The target is phosphate acetyltransferase from Enterobacteriaceae.

Target sequence: MSRTIMLIPTGTSVGLTSVSLGVIRAMERKGVRLSVFKPIAQPRSGGDAPDQTTTIVRASSSTTTAAEPLKMSHVESLLSSNQKDVLMEEIIANYHANTQDAEVVLVEGLVPTRKHQFAQALNFEIAKNVER

Starting minibinder: DSETVEISNDGGGGALEQHILVVFRPPDDDDAEEFKRFIEEILREVVEDFRRRGIRIRITIEYILVEEEEED

The predicted pose of the binder on its target:
Amino acid sequence: MSRTIMLIPTGTSVGLTSVSLGVIRAMERKGVRLSVFKPIAQPRSGGDAPDQTTTIVRASSSTTTAAEPLKMSHVESLLSSNQKDVLMEEIIANYHANTQDAEVVLVEGLVPTRKHQFAQALNFEIAKNVER
Amino acid sequence: DSETVEISNDGGGGALEQHILVVFRPPDDDDAEEFKRFIEEILREVVEDFRRRGIRIRITIEYILVEEEEED
């Protein structure tokens, strides 16, 4: 049985990536079999650029896995067409496909912004569903 | 009151503040307490790593336990 930690930021200026990487490294030092899951990419440049945490983990770790996040443009499309159930189904399918062998899963939550005010509600919905 | 824990490497203000919500589904109370201790050990190491780099940080942890549900 895996255990999931979700890092959910409560503001827009929080340094979430740095804290996530710190947690990842600390768990690796203890020999934890870790998988990293960012549900939706949030690059600094916007658009569909690669997610920073996911990229760093894949480049720097041989033991920790990192799933490919959904693209924000895809997410915005689903939400604008009232397909929240499809979005959640995709996130949960992605979660299970990439975390089966982990002792701990680290979920890096979405940073809420003025444009993406839905992020906090989505974070909590993801949290409720990933431990199924 | 929510169950929160604060870990910091400063004596007051002026620190980078990070708020983290830890959501998990423990099978029992002993497992919950063991996991909380583990998480806090991890985050204290993180705070210490930032301290060594000259970065002041305050981490607030809020634990939310998800009730067990039957799988369909």

All structures and effects here come from computational prediction, and none has been confirmed by experiment.

## Mutant 1

Q18R+I42V is predicted to leave binding about the same. On the binder's second strand, residue 18 trades target Val19 for Val14. In the first helix, the shorter Val42 keeps target Val23, Met27 and Lys30 but loses Ala26. The template, meaning the best design so far, is still the starting sequence.

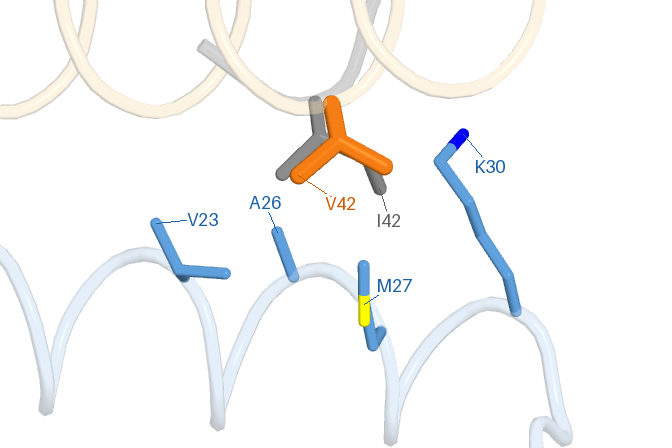
I42V beside target Val23, Ala26, Met27 and Lys30, with the old side chain gray, the new one orange and target residues blue. Each close-up shows one of several predicted models, with close polar atoms joined by dashes; a bond that most other predictions lack is treated as absent in the text.

## Mutant 2

R25H+P27A is predicted to boost binding and becomes the template. Strand residue 25 gives up its hydrogen bond to the backbone of target Glu131, and both His25 and the loop's Ala27 only graze the target. The contacts do not explain the gain.

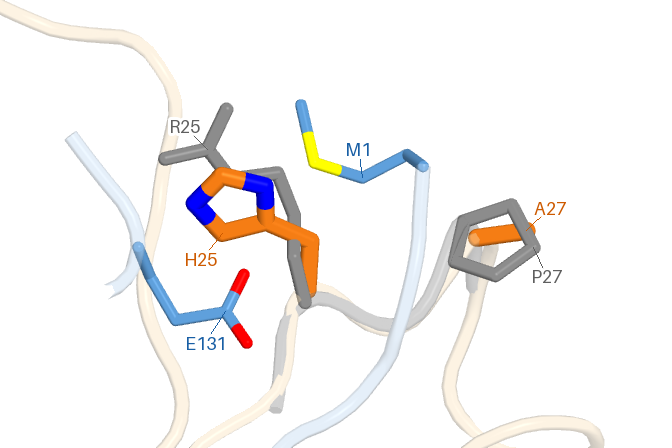
R25H+P27A with target Met1 and Glu131, the old binder overlaid on the new pose.

## Mutant 3

V23I+D31E+E41Q is computed to be roughly neutral and is not kept. The binder's Ile23 adds packing against target Val130 and Glu131, and Glu31 preserves the salt bridge to target Arg3. Uncharged Gln41 forfeits the bridge to target Lys30, so gains and losses may cancel.

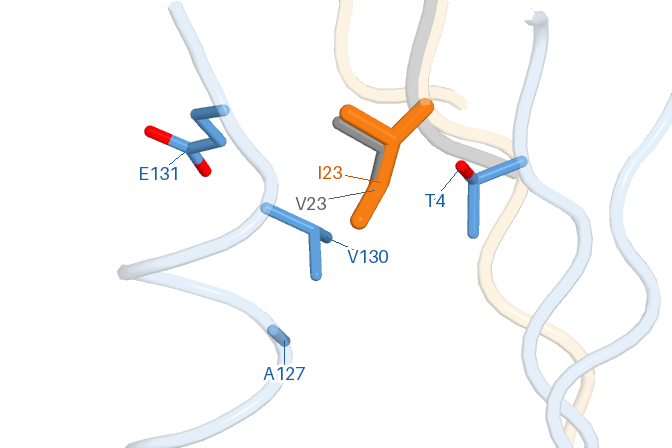
V23I with target Thr4, Ala127, Val130 and Glu131.

## Mutant 4

Q18W+D49Y is expected to hurt, so the template stands. Trp18 spreads over target Pro9, Gly15, Leu16 and Val19 but lacks the glutamine's hydrogen bond to the backbone of target Ile8. On the helix, Tyr49 abandons the salt bridge to target Arg29 and finds no replacement. Either mutation could be responsible.

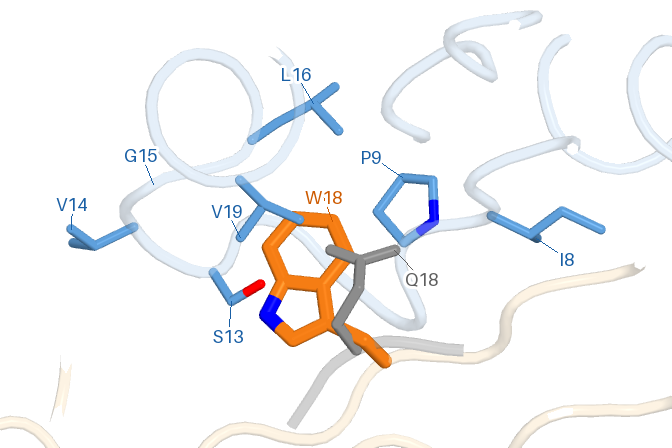
Q18W with target Ile8, Pro9, Ser13 through Leu16, and Val19.

## Mutant 5

Q18R+H19R+V22A+F38E is predicted to diminish binding sharply and is discarded. Arg18 reaches target Val14, but Arg19 loses the backbone pairing with target Ile8, and Ala22 makes no lasting contact. Phe38 had covered target Met27, Lys30 and Val32, whereas Glu38 holds none of them. Putting a charge at this largely hydrophobic patch is a plausible cause, though not an isolated one.

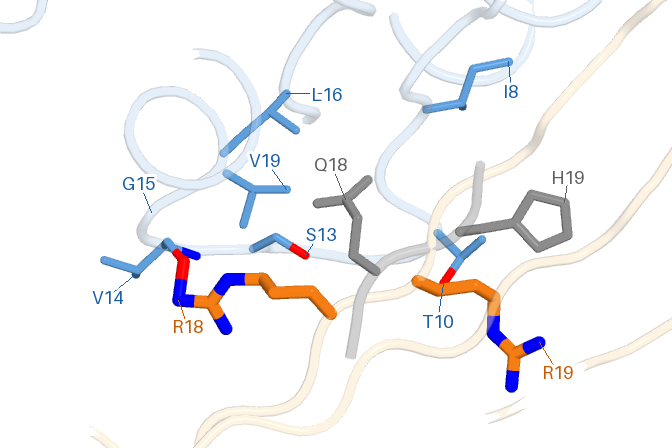
Q18R+H19R with target Ile8, Thr10, Ser13 through Leu16, and Val19.

## Mutant 6

The H19R+F50M mutant is predicted to bind more tightly and takes over as template. Arg19 retains the backbone pairing with target Ile8, and Met50 rests on target Ser18 and Val19 as the phenylalanine did. A flexible methionine may let the helix settle better, since binder Ile42 picks up target Val23. The gain comes despite losing the bridge from binder Asp49 to target Arg29.

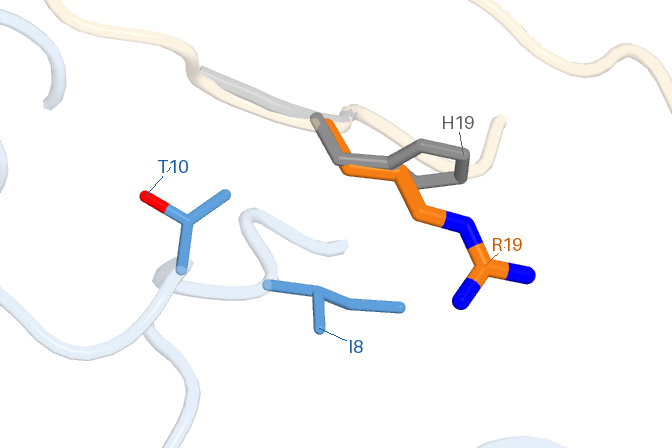
H19R with target Ile8 and Thr10.

## Mutant 7

F24Y+V66A is computed to be unfavorable and is dropped. The strand's Phe24 had leaned on target Arg3, a contact the more polar tyrosine fails to hold. In the loop, Ala66 scarcely reaches target Glu131, where valine had packed. Both losses could contribute.

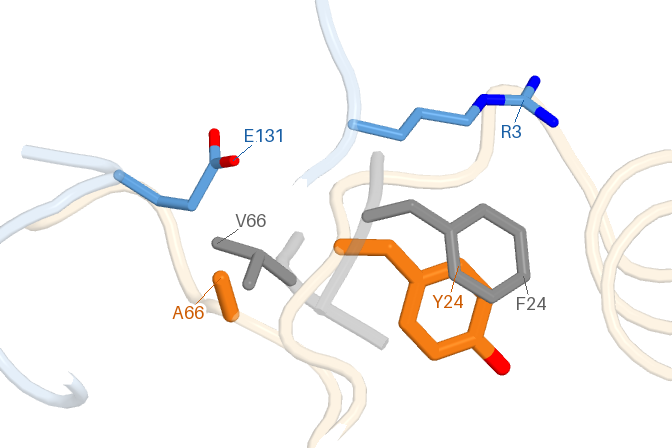
F24Y+V66A with target Arg3 and Glu131.

## Mutant 8

I20F+D31L+I42W is expected to hurt badly and is rejected. No reliable pose emerges, so only the old contacts offer clues. Binder Ile20 lay against target Leu7, and binder Ile42 against target Val23, Ala26, Met27 and Lys30, where large rings may not fit. Leu31 also cannot replace the aspartate's salt bridge to target Arg3.

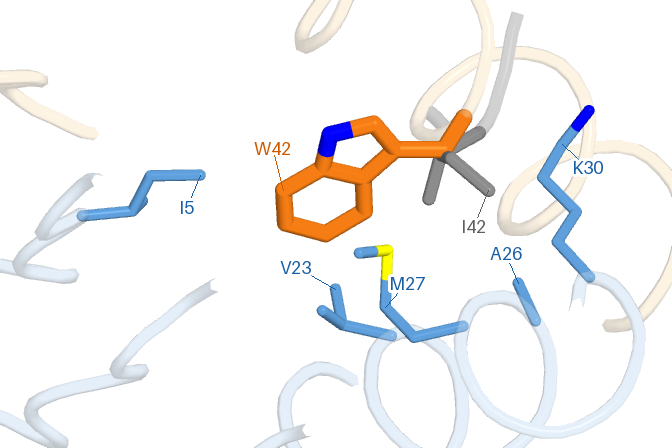
I42W with target Ile5, Val23, Ala26, Met27 and Lys30.

## Mutant 9

R19E+V23L+M50H is predicted to diminish binding, leaving the template unchanged. Glu19 and Leu23 keep their backbone pairings with target Ile8 and Thr4, but the leucine loses valine's packing on target Val130 and Glu131. His50 adds a hydrogen bond to target Ser18, which does not rescue the combination.

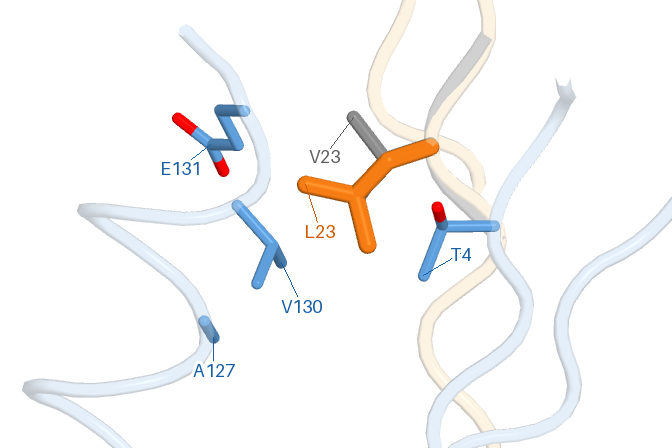
V23L with target Thr4, Ala127, Val130 and Glu131.

## Mutant 10

V23L+E48D+Y63R is computed to be favorable and is adopted as the template. The pose shifts, and the binder's strand slides two residues along the target's: Leu23 pairs with target Met6 instead of Thr4, and Arg19 with target Thr10 instead of Ile8. The leucine side chain now sits against target Ile8 and Phe124, a suitably hydrophobic setting.

Neither Asp48 nor Arg63 contacts the target steadily. Still, V23L did not produce this register in mutant 9, so it cannot take sole credit.

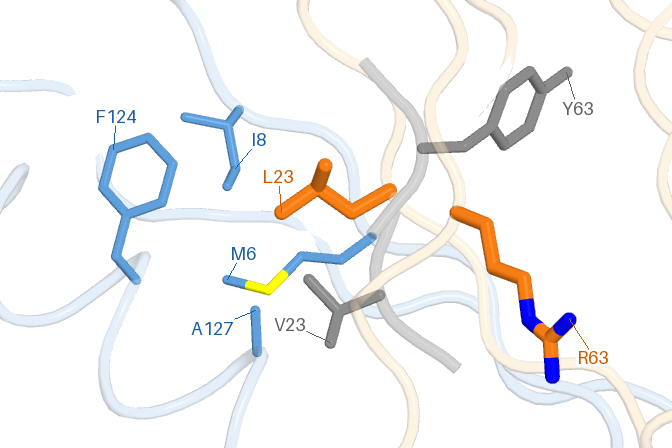
V23L+Y63R with target Met6, Ile8, Phe124 and Ala127, the old binder overlaid on the new pose.

## Mutant 11

The E41P+I42D mutant is predicted to bind far more weakly and is set aside. Pro41 removes the salt bridge to target Lys30 and probably distorts the binder's helix. Asp42 touches only target Ala26, giving up Val23, Met27 and Lys30. A carboxylate is a poor substitute for isoleucine on so nonpolar a surface.

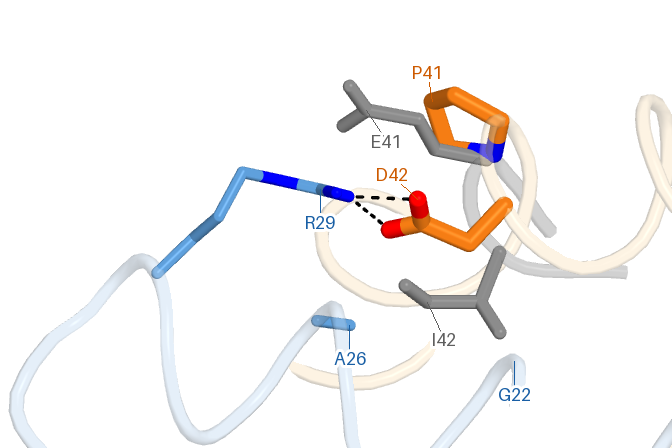
E41P+I42D with target Gly22, Ala26 and Arg29, the old binder overlaid on the new pose.

## Mutant 12

L43V+M50I+I64V is expected to hurt and is not carried forward. Val43 loses a marginal contact with target Val23, while Ile50 stays on target Ser18 and Val19 and Val64 stays on target Ala127. Binder Phe38 slips off target Val32, but packing is gained elsewhere, and no clear cause stands out.

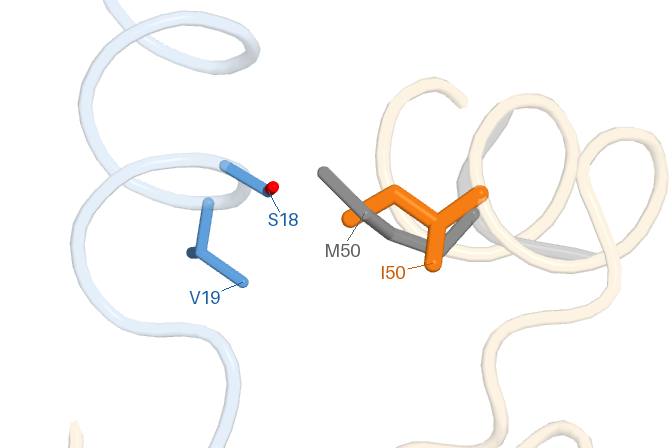
M50I with target Ser18 and Val19.

## Mutant 13

Q18Y+I42V is computed to be unfavorable, and the template holds. Tyr18 packs against target Leu7, Pro9, Leu16 and Val19, and Val42 again loses target Ala26. The pose shifts, returning binder Arg19 from target Thr10 to Ile8. The ring's new contacts may come at the price of the template's strand register.

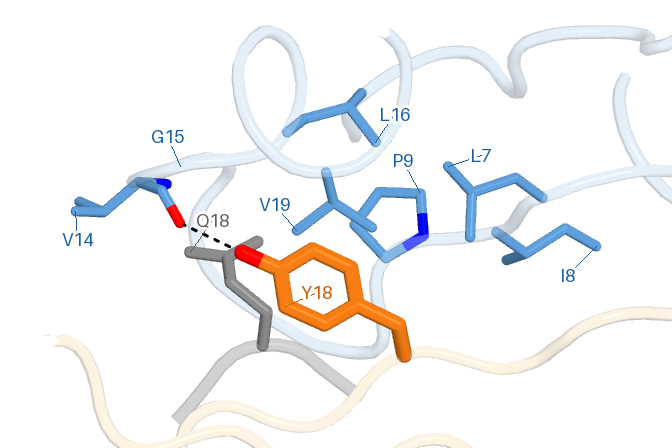
Q18Y with target Leu7 through Pro9, Val14 through Leu16, and Val19, the old binder overlaid on the new pose.

## Mutant 14

R19Y+L23F+F35S is predicted to diminish binding greatly and goes no further. Tyr19 and Phe23 preserve the strand pairing, with Phe23 still on target Ile8 and Phe124. The conspicuous loss is in the helix, where Phe35 had packed against target Arg3, Thr4, Ile5 and Val104. Ser35 offers only a hydrogen bond to that arginine, probably leaving a hydrophobic site unfilled.

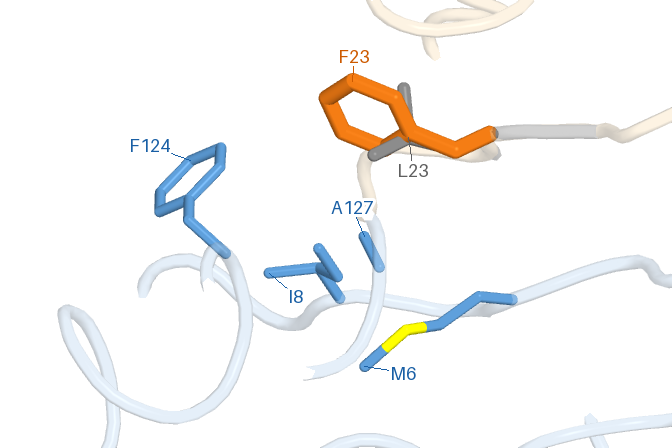
L23F with target Met6, Ile8, Phe124 and Ala127.

## Mutant 15

The Q18R+F35W mutant is predicted to bind more weakly and is passed over. Trp35 keeps the phenylalanine's partners, adds target Met27 and hydrogen-bonds to the backbone of target Thr4. Arg18 engages target Ser13 and Val14. These gains do not explain the result, though binder Glu41 stops packing on target Lys30, perhaps because the larger ring nudges the helix.

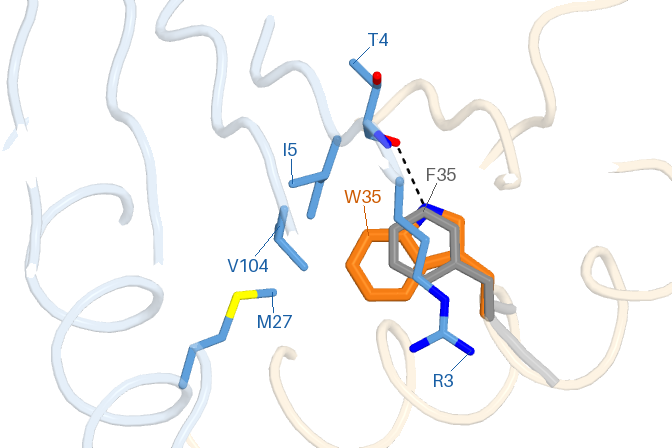
F35W with target Arg3, Thr4, Ile5, Met27 and Val104.

## Mutant 16

L21F+F35Y is expected to hurt and is not retained. On the strand, Phe21 keeps its pairing with target Ile8 but loses the leucine's contact with target Phe124. Tyr35 hydrogen-bonds to the backbone of target Thr4 while leaving Ile5 and Val104. The new polar contact apparently does not repay the lost nonpolar packing.

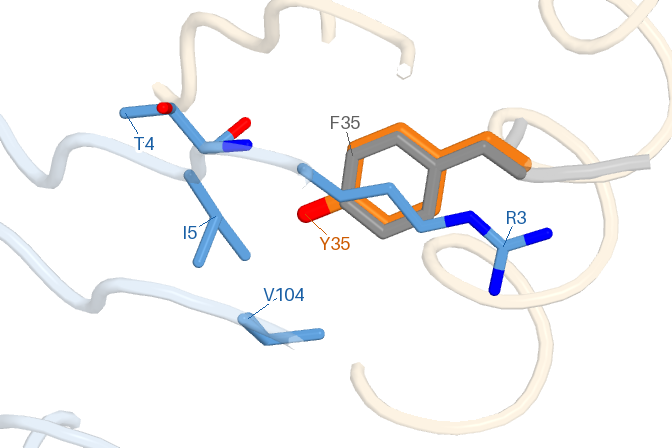
F35Y with target Arg3, Thr4, Ile5 and Val104.

## Mutant 17

L23N+P26K is computed to be strongly unfavorable, so the template remains. Asn23 leaves target Ile8 and Phe124, pairs with target Thr4 rather than Met6, and hydrogen-bonds to the backbone of target Glu131. The loop's Pro26 had only brushed target Ser2, and Lys26 holds nothing. Losing the hydrophobic anchor at 23 seems the likelier cause.

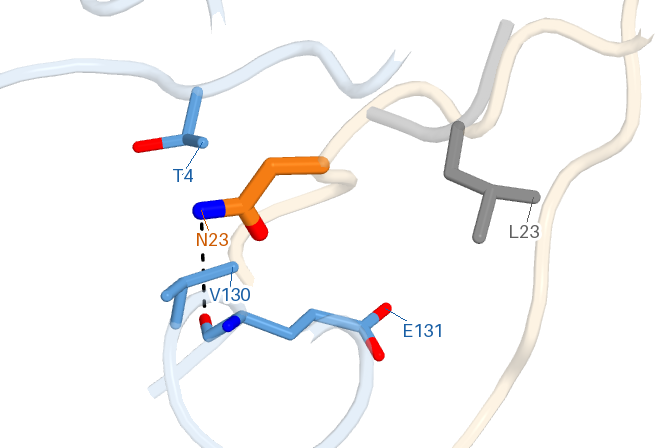
L23N with target Thr4, Val130 and Glu131.

## Mutant 18

Q18W+I20V+H25R+I39V is predicted to boost binding and becomes the template. Where glutamine made only glancing contacts, Trp18 packs on target Val14, Gly15, Ser18 and Val19 and hydrogen-bonds to the backbone of target Ser13. The smaller Val20 keeps target Leu7 but releases target Leu16, possibly making room for the ring. Val39 stays on target Ile5, and the restored Arg25 adds packing on target Met1.

No mutation is isolated here, and Q18W was also part of mutant 4, in the earlier register, so its value may depend on context.

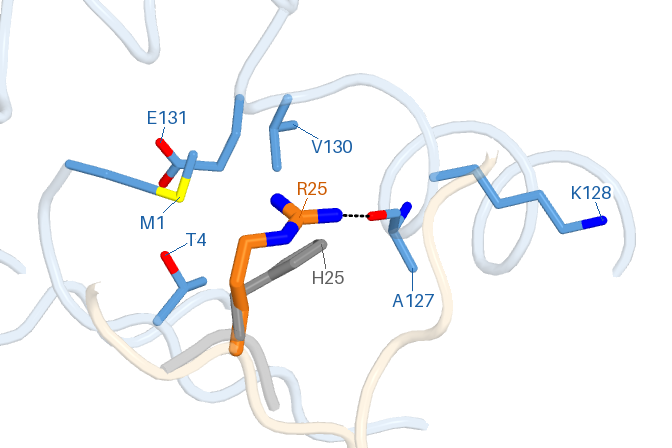
H25R with target Met1, Thr4, Ala127, Lys128, Val130 and Glu131.

## What the target wants

Mutant 18 is the best design overall, predicted to bind far more tightly than the start through a confidently modelled interface.

Final sequence: DSETVEISNDGGGGALEWRVLVLFRPADDDDAEEFKRFVEEILREVVDDMRRRGIRIRITIERILVEEEEED

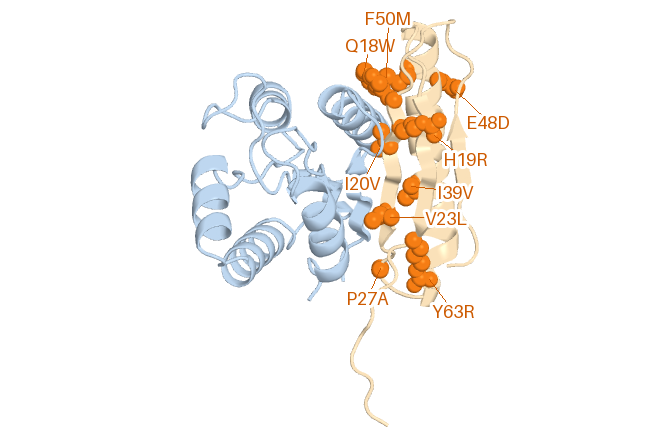
The final complex, with the target pale blue, the binder pale orange and side chains that differ from the start as orange spheres.

The predictions favor a binder strand that extends the target's sheet, with binder residues 19, 21, 23 and 25 pairing with target Thr10, Ile8, Met6 and Thr4. Leucines at 21 and 23 suit target Ile8 and Phe124, and valines at 20 and 22 cover target Leu7. In this register, tryptophan at 18 fits against the target's Ser13 to Val19 stretch.

On the binder's helix, the predictions favor a nonpolar face: Phe35 and Val39 on target Ile5, Phe38 and Ile42 around target Met27, Val46 on target Gly22 and Val23, and Met50 on target Ser18 and Val19. Acidic residues line the edge, with binder Asp31, Glu41 and Glu45 meeting target Arg3, Lys30 and Arg29.

Judging from combined mutations, the things to avoid are small polar or charged side chains at binder positions 23, 35, 38 and 42, proline within the helix, and extra bulk at 20, 21, 35 and 42. New hydrogen bonds are not expected to make up for lost hydrophobic packing.